Mutating a nanobody against UPF0102 protein SA87_09170

The target is UPF0102 protein SA87_09170, from the Terrabacteria group: MGEALALEHLVARGFRPIDRNVRTRYGEIDLIGEMDGCLVFVEVRTRRGTAFGTGRESVTGRKQARLRRLAAAYLARSGRGEVPVRFDVVEVTFAGGAAAIVHLAGAF

The starting nanobody, numbered sequentially along its chain, is: QVQLQESGGGLVQAGGSLRLSCVASGRIFDTDLMVWFRQAPGKERKFVAAIIRSKTNYAESVKGRFTISRDNAKNTVHLQMNSLKPEDTAVYYCHSWKLSTKDQYWGKGTQVTVSS

Backbone model:
């Protein structure tokens, strides 16, 4: 359910789907598409309620490096060449029968 | 397994209209992403339109002329194409991301030819 809400949010804002659930030797990425003139790699996070108000989390430097390697491998495999890339996080929080979406464009 | 079948393509003069349909053999839910792509001869496959629930997105080149819609009771997605131009000539493909199974599906395509 969280991924569907994230996609709904992204589509409404110009996301053009390319691929999903892509696995490389560096890990997986949930969604890949084009948005704002970039090839965008999207991590979707789902949370229920928060003890601290939002539940929002930063992407660690180690995870950022992993995701950059994943993007490079994807580009090499897909033959897309040199295109601008962007890494986004979409956080979906379920609370009180409602969902809140936080979209961090260019989160790293 | 879901199979997607496009129909409604054909030859039409510039300025005309066509309505494409994509029928799925399996159930399509509002939470599934449905997409139309097109591929002109010798070109890369390009995004045309997407729909998930009630939210839609269109390539700039078709915005205002094309409308994507879905009929979940019939497991069908439509692309209404108005004010067609020769540049719209392509094979049009229906594509789906099934979120419950993380699978992707492609139709076999339907030819649209717009003559001047």
């Amino acid at each position: 359910m969280g991924e569907a809400l994230a996609l709904e949010h992204l589509v409404a804002r110009g996301f053009r789907p390319i691929d999903r659930n892509v696995r490389t030797r560096y890990g997986e990425i949930d969604l890949i598409g084009e948005m704002d003139g970039c090839l965008v790699f999207v991590e979707v996070r789902t949370r229920r309620g928060t003890a601290f108000g939002t539940g929002r989390e930063s992407v660690t430097g180690r995870k950022q490096a992993r995701l950059r390697r994943l993007a490079a491998a994807y580009l090499a495999r897909s033959g897309r060449g040199e295109v601008p890339v962007r890494f986004d996080v979409v956080e979906v929080t379920f609370a009180g029968g409602a969902a809140a979406i936080v979209h961090l464009a260019g989160a790293f | 397994q879901v199979q997607l079948q496009e129909s409604g393509g054909g030859l039409v003069q510039a300025g005309g209209s066509l309505r494409l349909s994509c029928v799925a053999s399996g159930r399509i839910f509002d939470t599934d992403l449905m997409v139309w792509f097109r591929q002109a001869p010798g070109k890369e496959r390009k995004f045309v339109a997407a729909i998930i629930r009630s939210k839609t997105n269109y390539a700039e080149s078709v915005k205002g002329r094309f409308t994507i819609s879905r009929d979940n009771a019939k497991n069908t997605v439509h692309l209404q194409m108005n004010s067609l131009k020769p540049e719209d000539t392509a094979v049009y493909y229906c594509h789906s991301w099934k979120l419950s199974t993380k699978d992707q599906y492609w139709g076999k395509g339907t030819q649209v030819t717009v003559s001047s």

All structures and changes in binding described here are computed predictions, not measurements.

Trial 1 makes the mutation S54->H in the nanobody's CDR2, and it ranks better than the starting design. The serine has no steady contact with the target, whereas the larger histidine just reaches E8 on a target helix. Elsewhere, binder K102 loses its contact with target N21. The extra reach may help, though so light a touch is an incomplete explanation. This variant becomes the current lead.

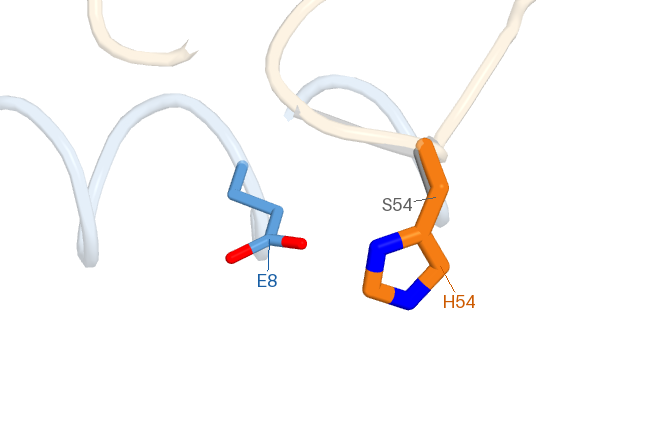
S54->H beside target E8, with the old side chain in gray, the new one in orange and target residues in blue. In every panel, a dashed line is a polar contact in that particular model; the discussion ignores those that don't recur across predictions.

In trial 2, V35->W in CDR1 is strongly disfavored by the calculation. The valine rests against P17, in a target strand, making a compact nonpolar contact. With tryptophan, the model cannot place the nanobody reliably. A likely reason is that the bulky indole ring has no room here.

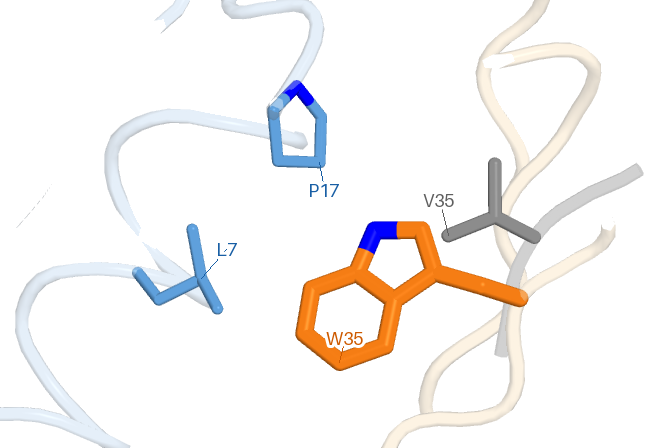
V35->W with target residues L7 and P17.

Trial 3 tests T56->F in CDR2 and ranks about level with the current lead. Threonine only grazes target V11, and the aromatic ring does no more. Small gains elsewhere, including a hydrogen bond from binder N57 to the V11 backbone, come with lost contacts at binder T31 and I52. The mutation is not kept.

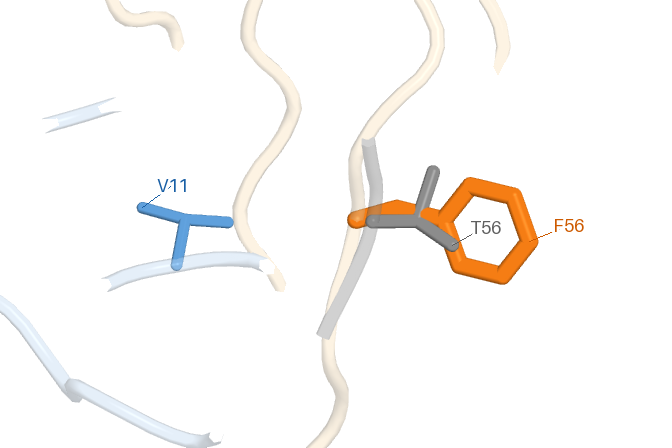
T56->F with target residue V11.

Trial 4 combines T31->Y/R53->S/D103->Y, one in each CDR, and ranks far worse. In the current lead, binder T31 lies against target M1 and A4, R53 forms a salt bridge with target E8, and D103 brushes target R20. The variant has no dependable binding pose. Losing the charge pair or adding bulky rings could be responsible, but the effects cannot be separated.

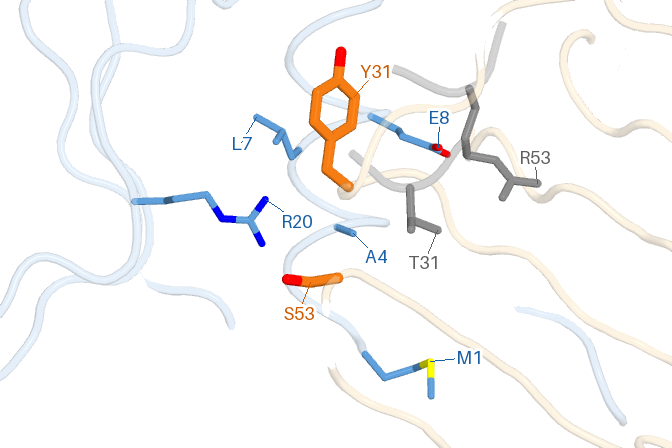
T31->Y and R53->S with target residues M1, A4, L7, E8 and R20.

The calculation disfavors trial 5, K55->I in CDR2. The lysine lies along target E8 and A12. Isoleucine keeps both and adds V11, but binder I52 loses target A4 and L7, and binder T31 loses M1. A side chain that branches close to the backbone may fit less easily against this helix than flexible lysine, so a local gain can cost contacts nearby.

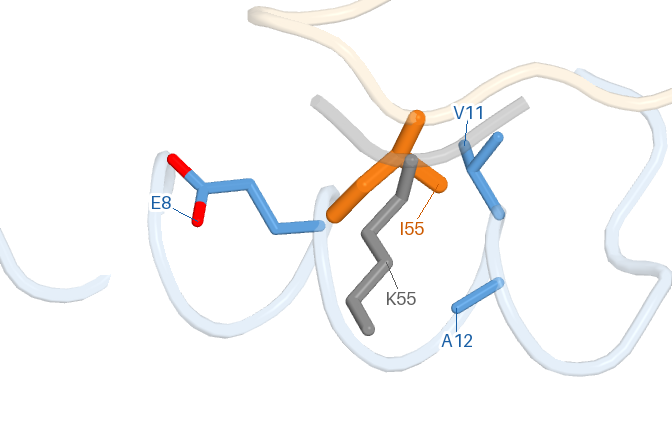
K55->I with target residues E8, V11 and A12.

Trial 6, N57->I in CDR2, also ranks worse. The asparagine touches target V11 and G14 and hydrogen-bonds to the backbone of G14 and F15, in the loop after the helix. Isoleucine keeps the packing and reaches R16, but its hydrocarbon side chain cannot make hydrogen bonds. Other contacts shuffle in both directions. The probable cost is leaving the target's backbone groups without a polar partner.

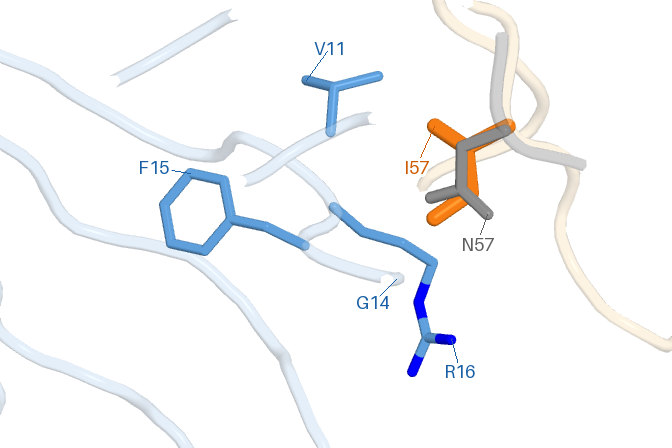
N57->I with target residues V11, G14, F15 and R16.

Trial 7 introduces D103->G in CDR3, which the calculation favors. Aspartate and glycine both make only glancing contact with target R20, so the contacts do not explain the gain. Glycine may let the loop settle more comfortably, but that is conjecture. The current lead now carries H54 and G103.

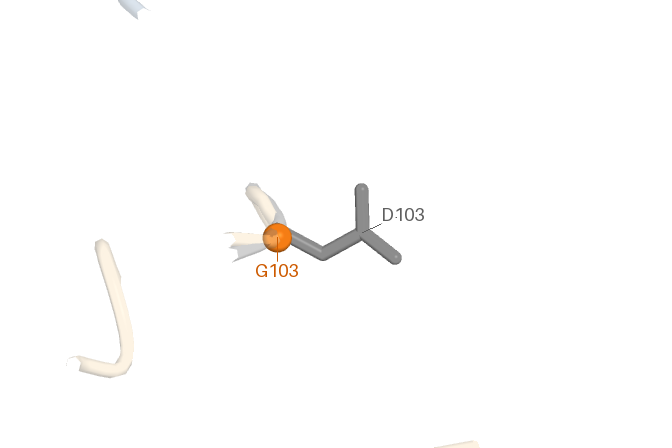
D103->G, with no target residue close enough to be drawn.

For trial 8, F29->A/K55->A/A59->V leaves the ranking essentially unchanged. Position 29 in CDR1 has no steady target contact with either residue, and position 59 in CDR2 only skims target R16. Alanine at 55 keeps E8 and A12 and adds V11, while binder L99 gains target A4 and L7. The mutations could each be neutral or could offset one another. The set is not carried forward.

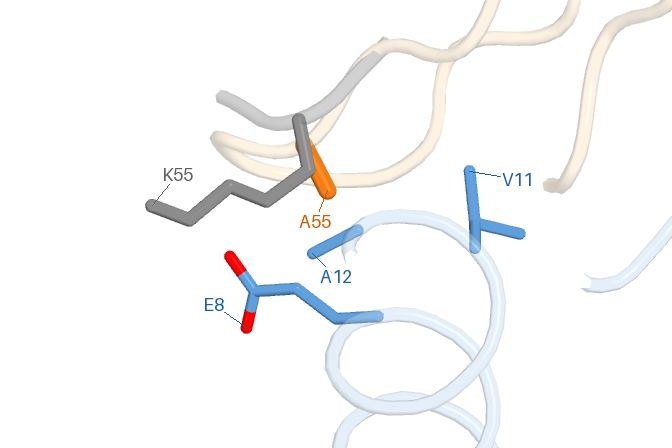
K55->A with target residues E8, V11 and A12.

Trial 9, H54->R/N57->Y/Q104->D, ranks far below the current lead. All the replaced residues make hydrogen bonds in the lead: H54 a backbone bond with target E8, N57 bonds to the target's loop backbone, and Q104 in CDR3 a bond to target D19. No reliable pose emerges for the variant. Tyrosine may crowd the loop, and aspartate would put a negative charge beside D19, but no single mutation can be blamed.

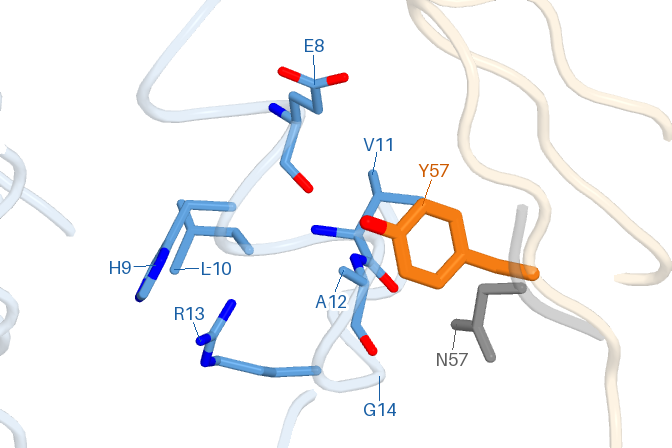
N57->Y, laid onto the earlier design's pose, with target residues E8 through G14.

In trial 10, the CDR2 combination K55->A/Y58->R/A59->V is favored. Alanine at 55 again sits against target E8, V11 and A12, and binder N57 gains a hydrogen bond to the V11 backbone. Arginine at 58 gives up the tyrosine's faint contact with target R16, while position 59 still only skims that residue. The set differs from trial 8 in having Y58->R instead of F29->A, so either the arginine helps in a way the contacts do not show, or F29->A was masking a benefit. All three mutations join the current lead.

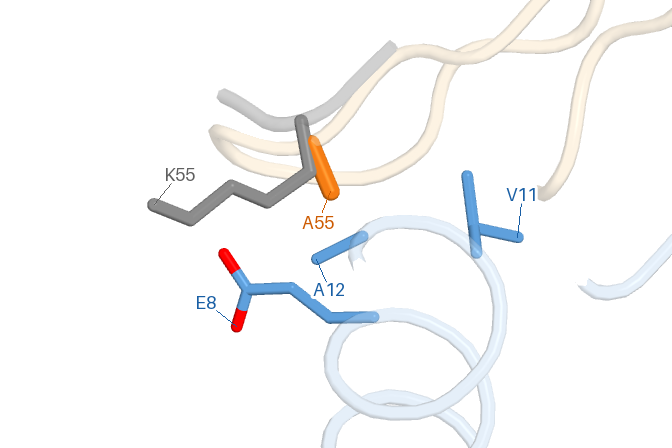
K55->A shown against target E8, V11 and A12.

Trial 11 places L99->D in CDR3, and the calculation is indifferent to it. The leucine lightly touches target M1, E3 and A4. Aspartate hydrogen-bonds to the M1 backbone but sits near the like charge of E3. Meanwhile binder K102 gains a salt bridge with E3 and comes close to the positive target R20. Attraction and repulsion plausibly cancel, and leucine stays.

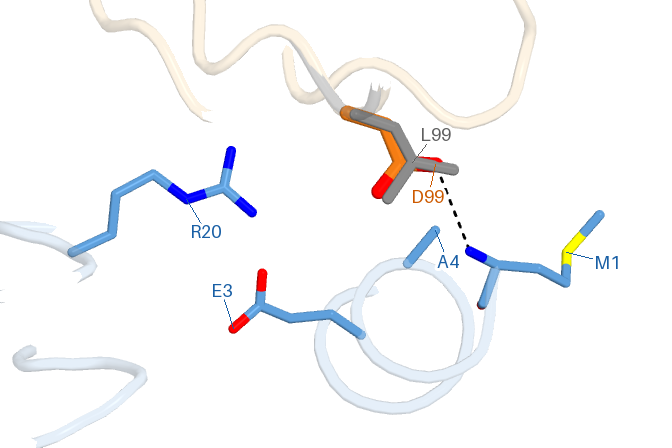
L99->D with target residues M1, E3, A4 and R20.

With I52->T/R53->M/T56->N in CDR2, trial 12 ranks worse. The isoleucine spans A4, L7, E8 and V11 on the target helix. Threonine hydrogen-bonds to E8 but covers only E8 and V11. Methionine loses the arginine's salt bridge with E8 and its contact with L5, and position 56 stays marginal. The pose shifts, bringing framework F37 and F47 against target I18 while binder T31, V35 and A55 lose contacts. A looser hold on the helix is a reasonable reading, though this trial cannot divide the cost among the mutations.

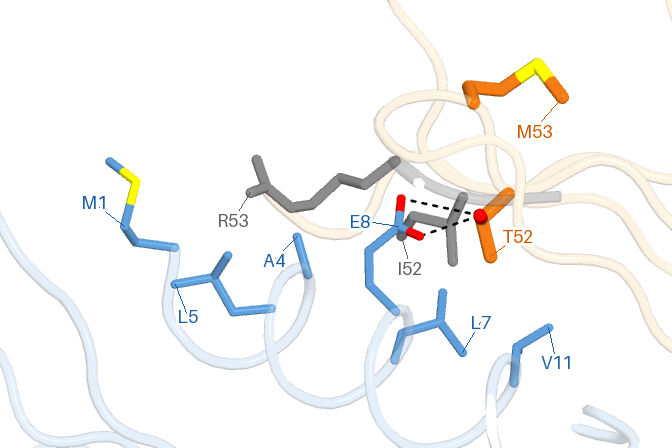
I52->T and R53->M with target residues A4, L5, L7, E8 and V11.

Trial 13 is A55->G, and it is heavily disfavored. Removing the methyl group reduces the packing against target E8, V11 and A12 to a faint touch, and binder N57 loses its hydrogen bond to the V11 backbone. Glycine may also make CDR2 too flexible. Taken with lysine and isoleucine, this suggests that position 55 needs a side chain against the helix, preferably an unbranched one.

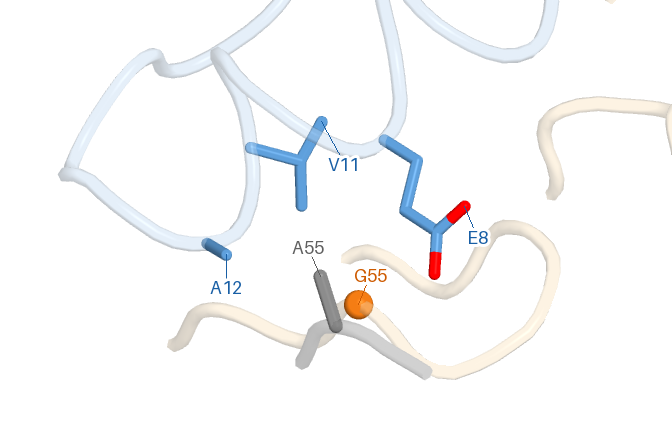
A55->G with target residues E8, V11 and A12.

Trial 14 tries L33->W in CDR1 and ranks much worse. Leucine contacts target P17, and tryptophan extends this to L7 and R20. However, binder W97 in CDR3 loses both L7 and P17, and binder V35 loses P17. The new ring appears to compete for a surface its neighbors already cover, so its added contacts come at their expense.

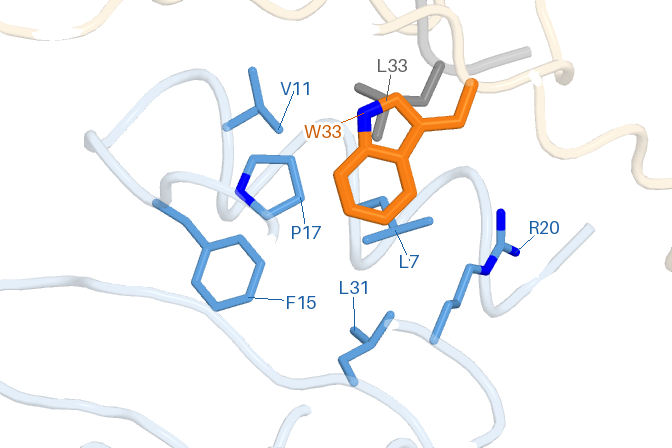
L33->W with target residues L7, V11, F15, P17, R20 and L31.

The calculation strongly disfavors trial 15, L33->Q/R53->F/L99->D. The variant cannot be positioned on the target with any certainty. Glutamine puts a polar group where leucine meets target P17, and phenylalanine cannot replace the arginine's charge pairing with target E8. Since L99->D alone is neutral on this same lead, suspicion falls on the other two mutations, singly or together.

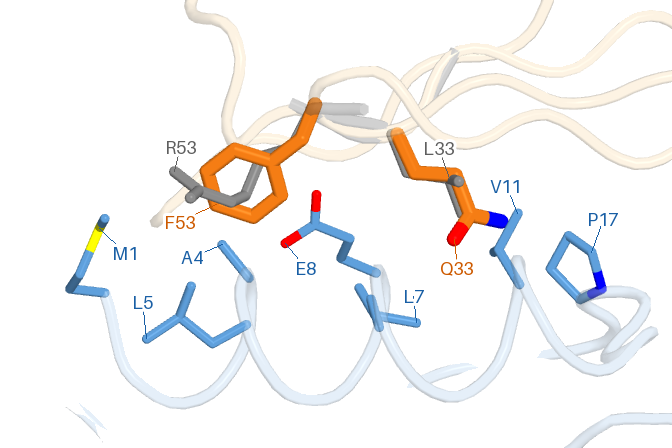
R53->F and L33->Q, laid onto the earlier design's pose, with target residues including L5, L7, E8 and P17.

In trial 16, I52->Y ranks far worse than the current lead. Tyrosine retains target A4, L7 and E8 but loses V11. Around it, binder T31 loses target A4, V35 loses P17 and R53 loses L5. The long, flat ring probably fits the helix face poorly and pushes its neighbors out of place.

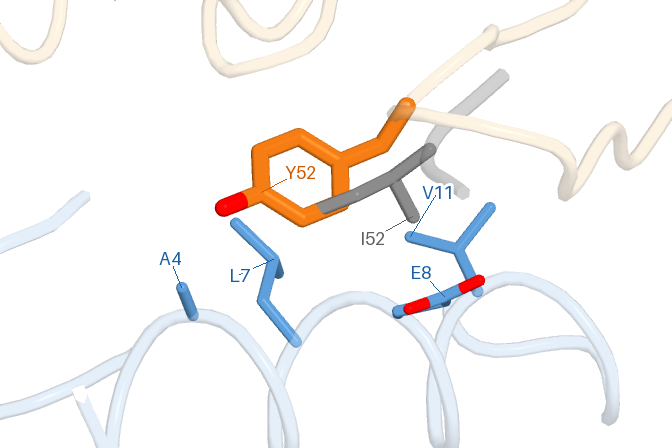
I52->Y with target residues A4, L7, E8 and V11.

Trial 17 takes I52->T alone, and it is disfavored. As in trial 12, threonine gains a hydrogen bond to target E8 but gives up A4 and L7. Binder R53 also loses its packing against L5 and E8, despite some new contacts at binder L33, H54 and L99. The hydrogen bond apparently does not repay the lost nonpolar coverage, and this mutation could explain much of the result in trial 12. Isoleucine stays.

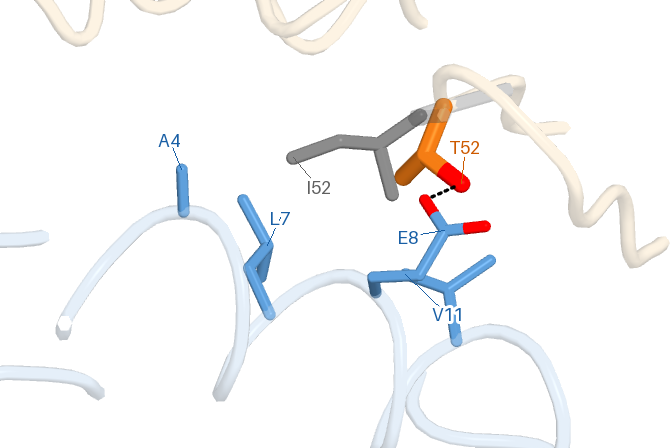
I52->T with target residues A4, L7, E8 and V11.

The best design overall is the lead from trial 10, carrying S54->H/K55->A/Y58->R/A59->V/D103->G. It ranks far better than the starting nanobody, and its interface is predicted with confidence.

Its sequence is: QVQLQESGGGLVQAGGSLRLSCVASGRIFDTDLMVWFRQAPGKERKFVAAIIRHATNRVESVKGRFTISRDNAKNTVHLQMNSLKPEDTAVYYCHSWKLSTKGQYWGKGTQVTVSS

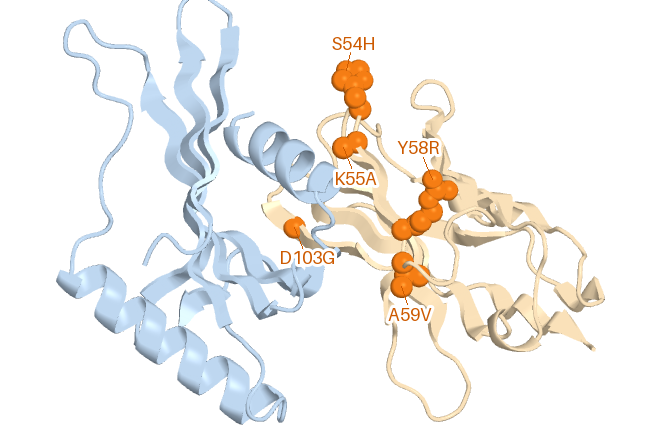
The final complex, with the target in pale blue, the binder in pale orange and side chains that differ from the start as orange spheres.

Against this target, the predictions favor a close fit of CDR2 to the helix running from A4 to A12. Binder position 52 does best with isoleucine, ahead of both a smaller polar residue and a large aromatic one. Position 55 suits alanine, with glycine and isoleucine both disfavored. Histidine is preferred to serine at 54, and asparagine at 57 supplies hydrogen bonds to the target backbone that a nonpolar replacement cannot. Arginine at 53 pairs with target E8 and seems worth keeping, although it is only ever replaced alongside other mutations.

Around target P17, the predictions favor modest nonpolar side chains, binder L33 and V35, next to framework F47 and the W97 ring, which spans target L7, P17, D19, R20 and L31. CDR3 adds hydrogen bonds from Q104 to target D19 and from K98 and K102, through backbone atoms, to target R20 and N21. Glycine is favored over aspartate at 103 for reasons the contacts leave open, while positions 56 and 99 tolerate the single mutations tried. The changes to avoid are bulky rings at 33, 35 or 52, loss of the polar side chain at 57, and new contacts that displace those the neighboring residues already make.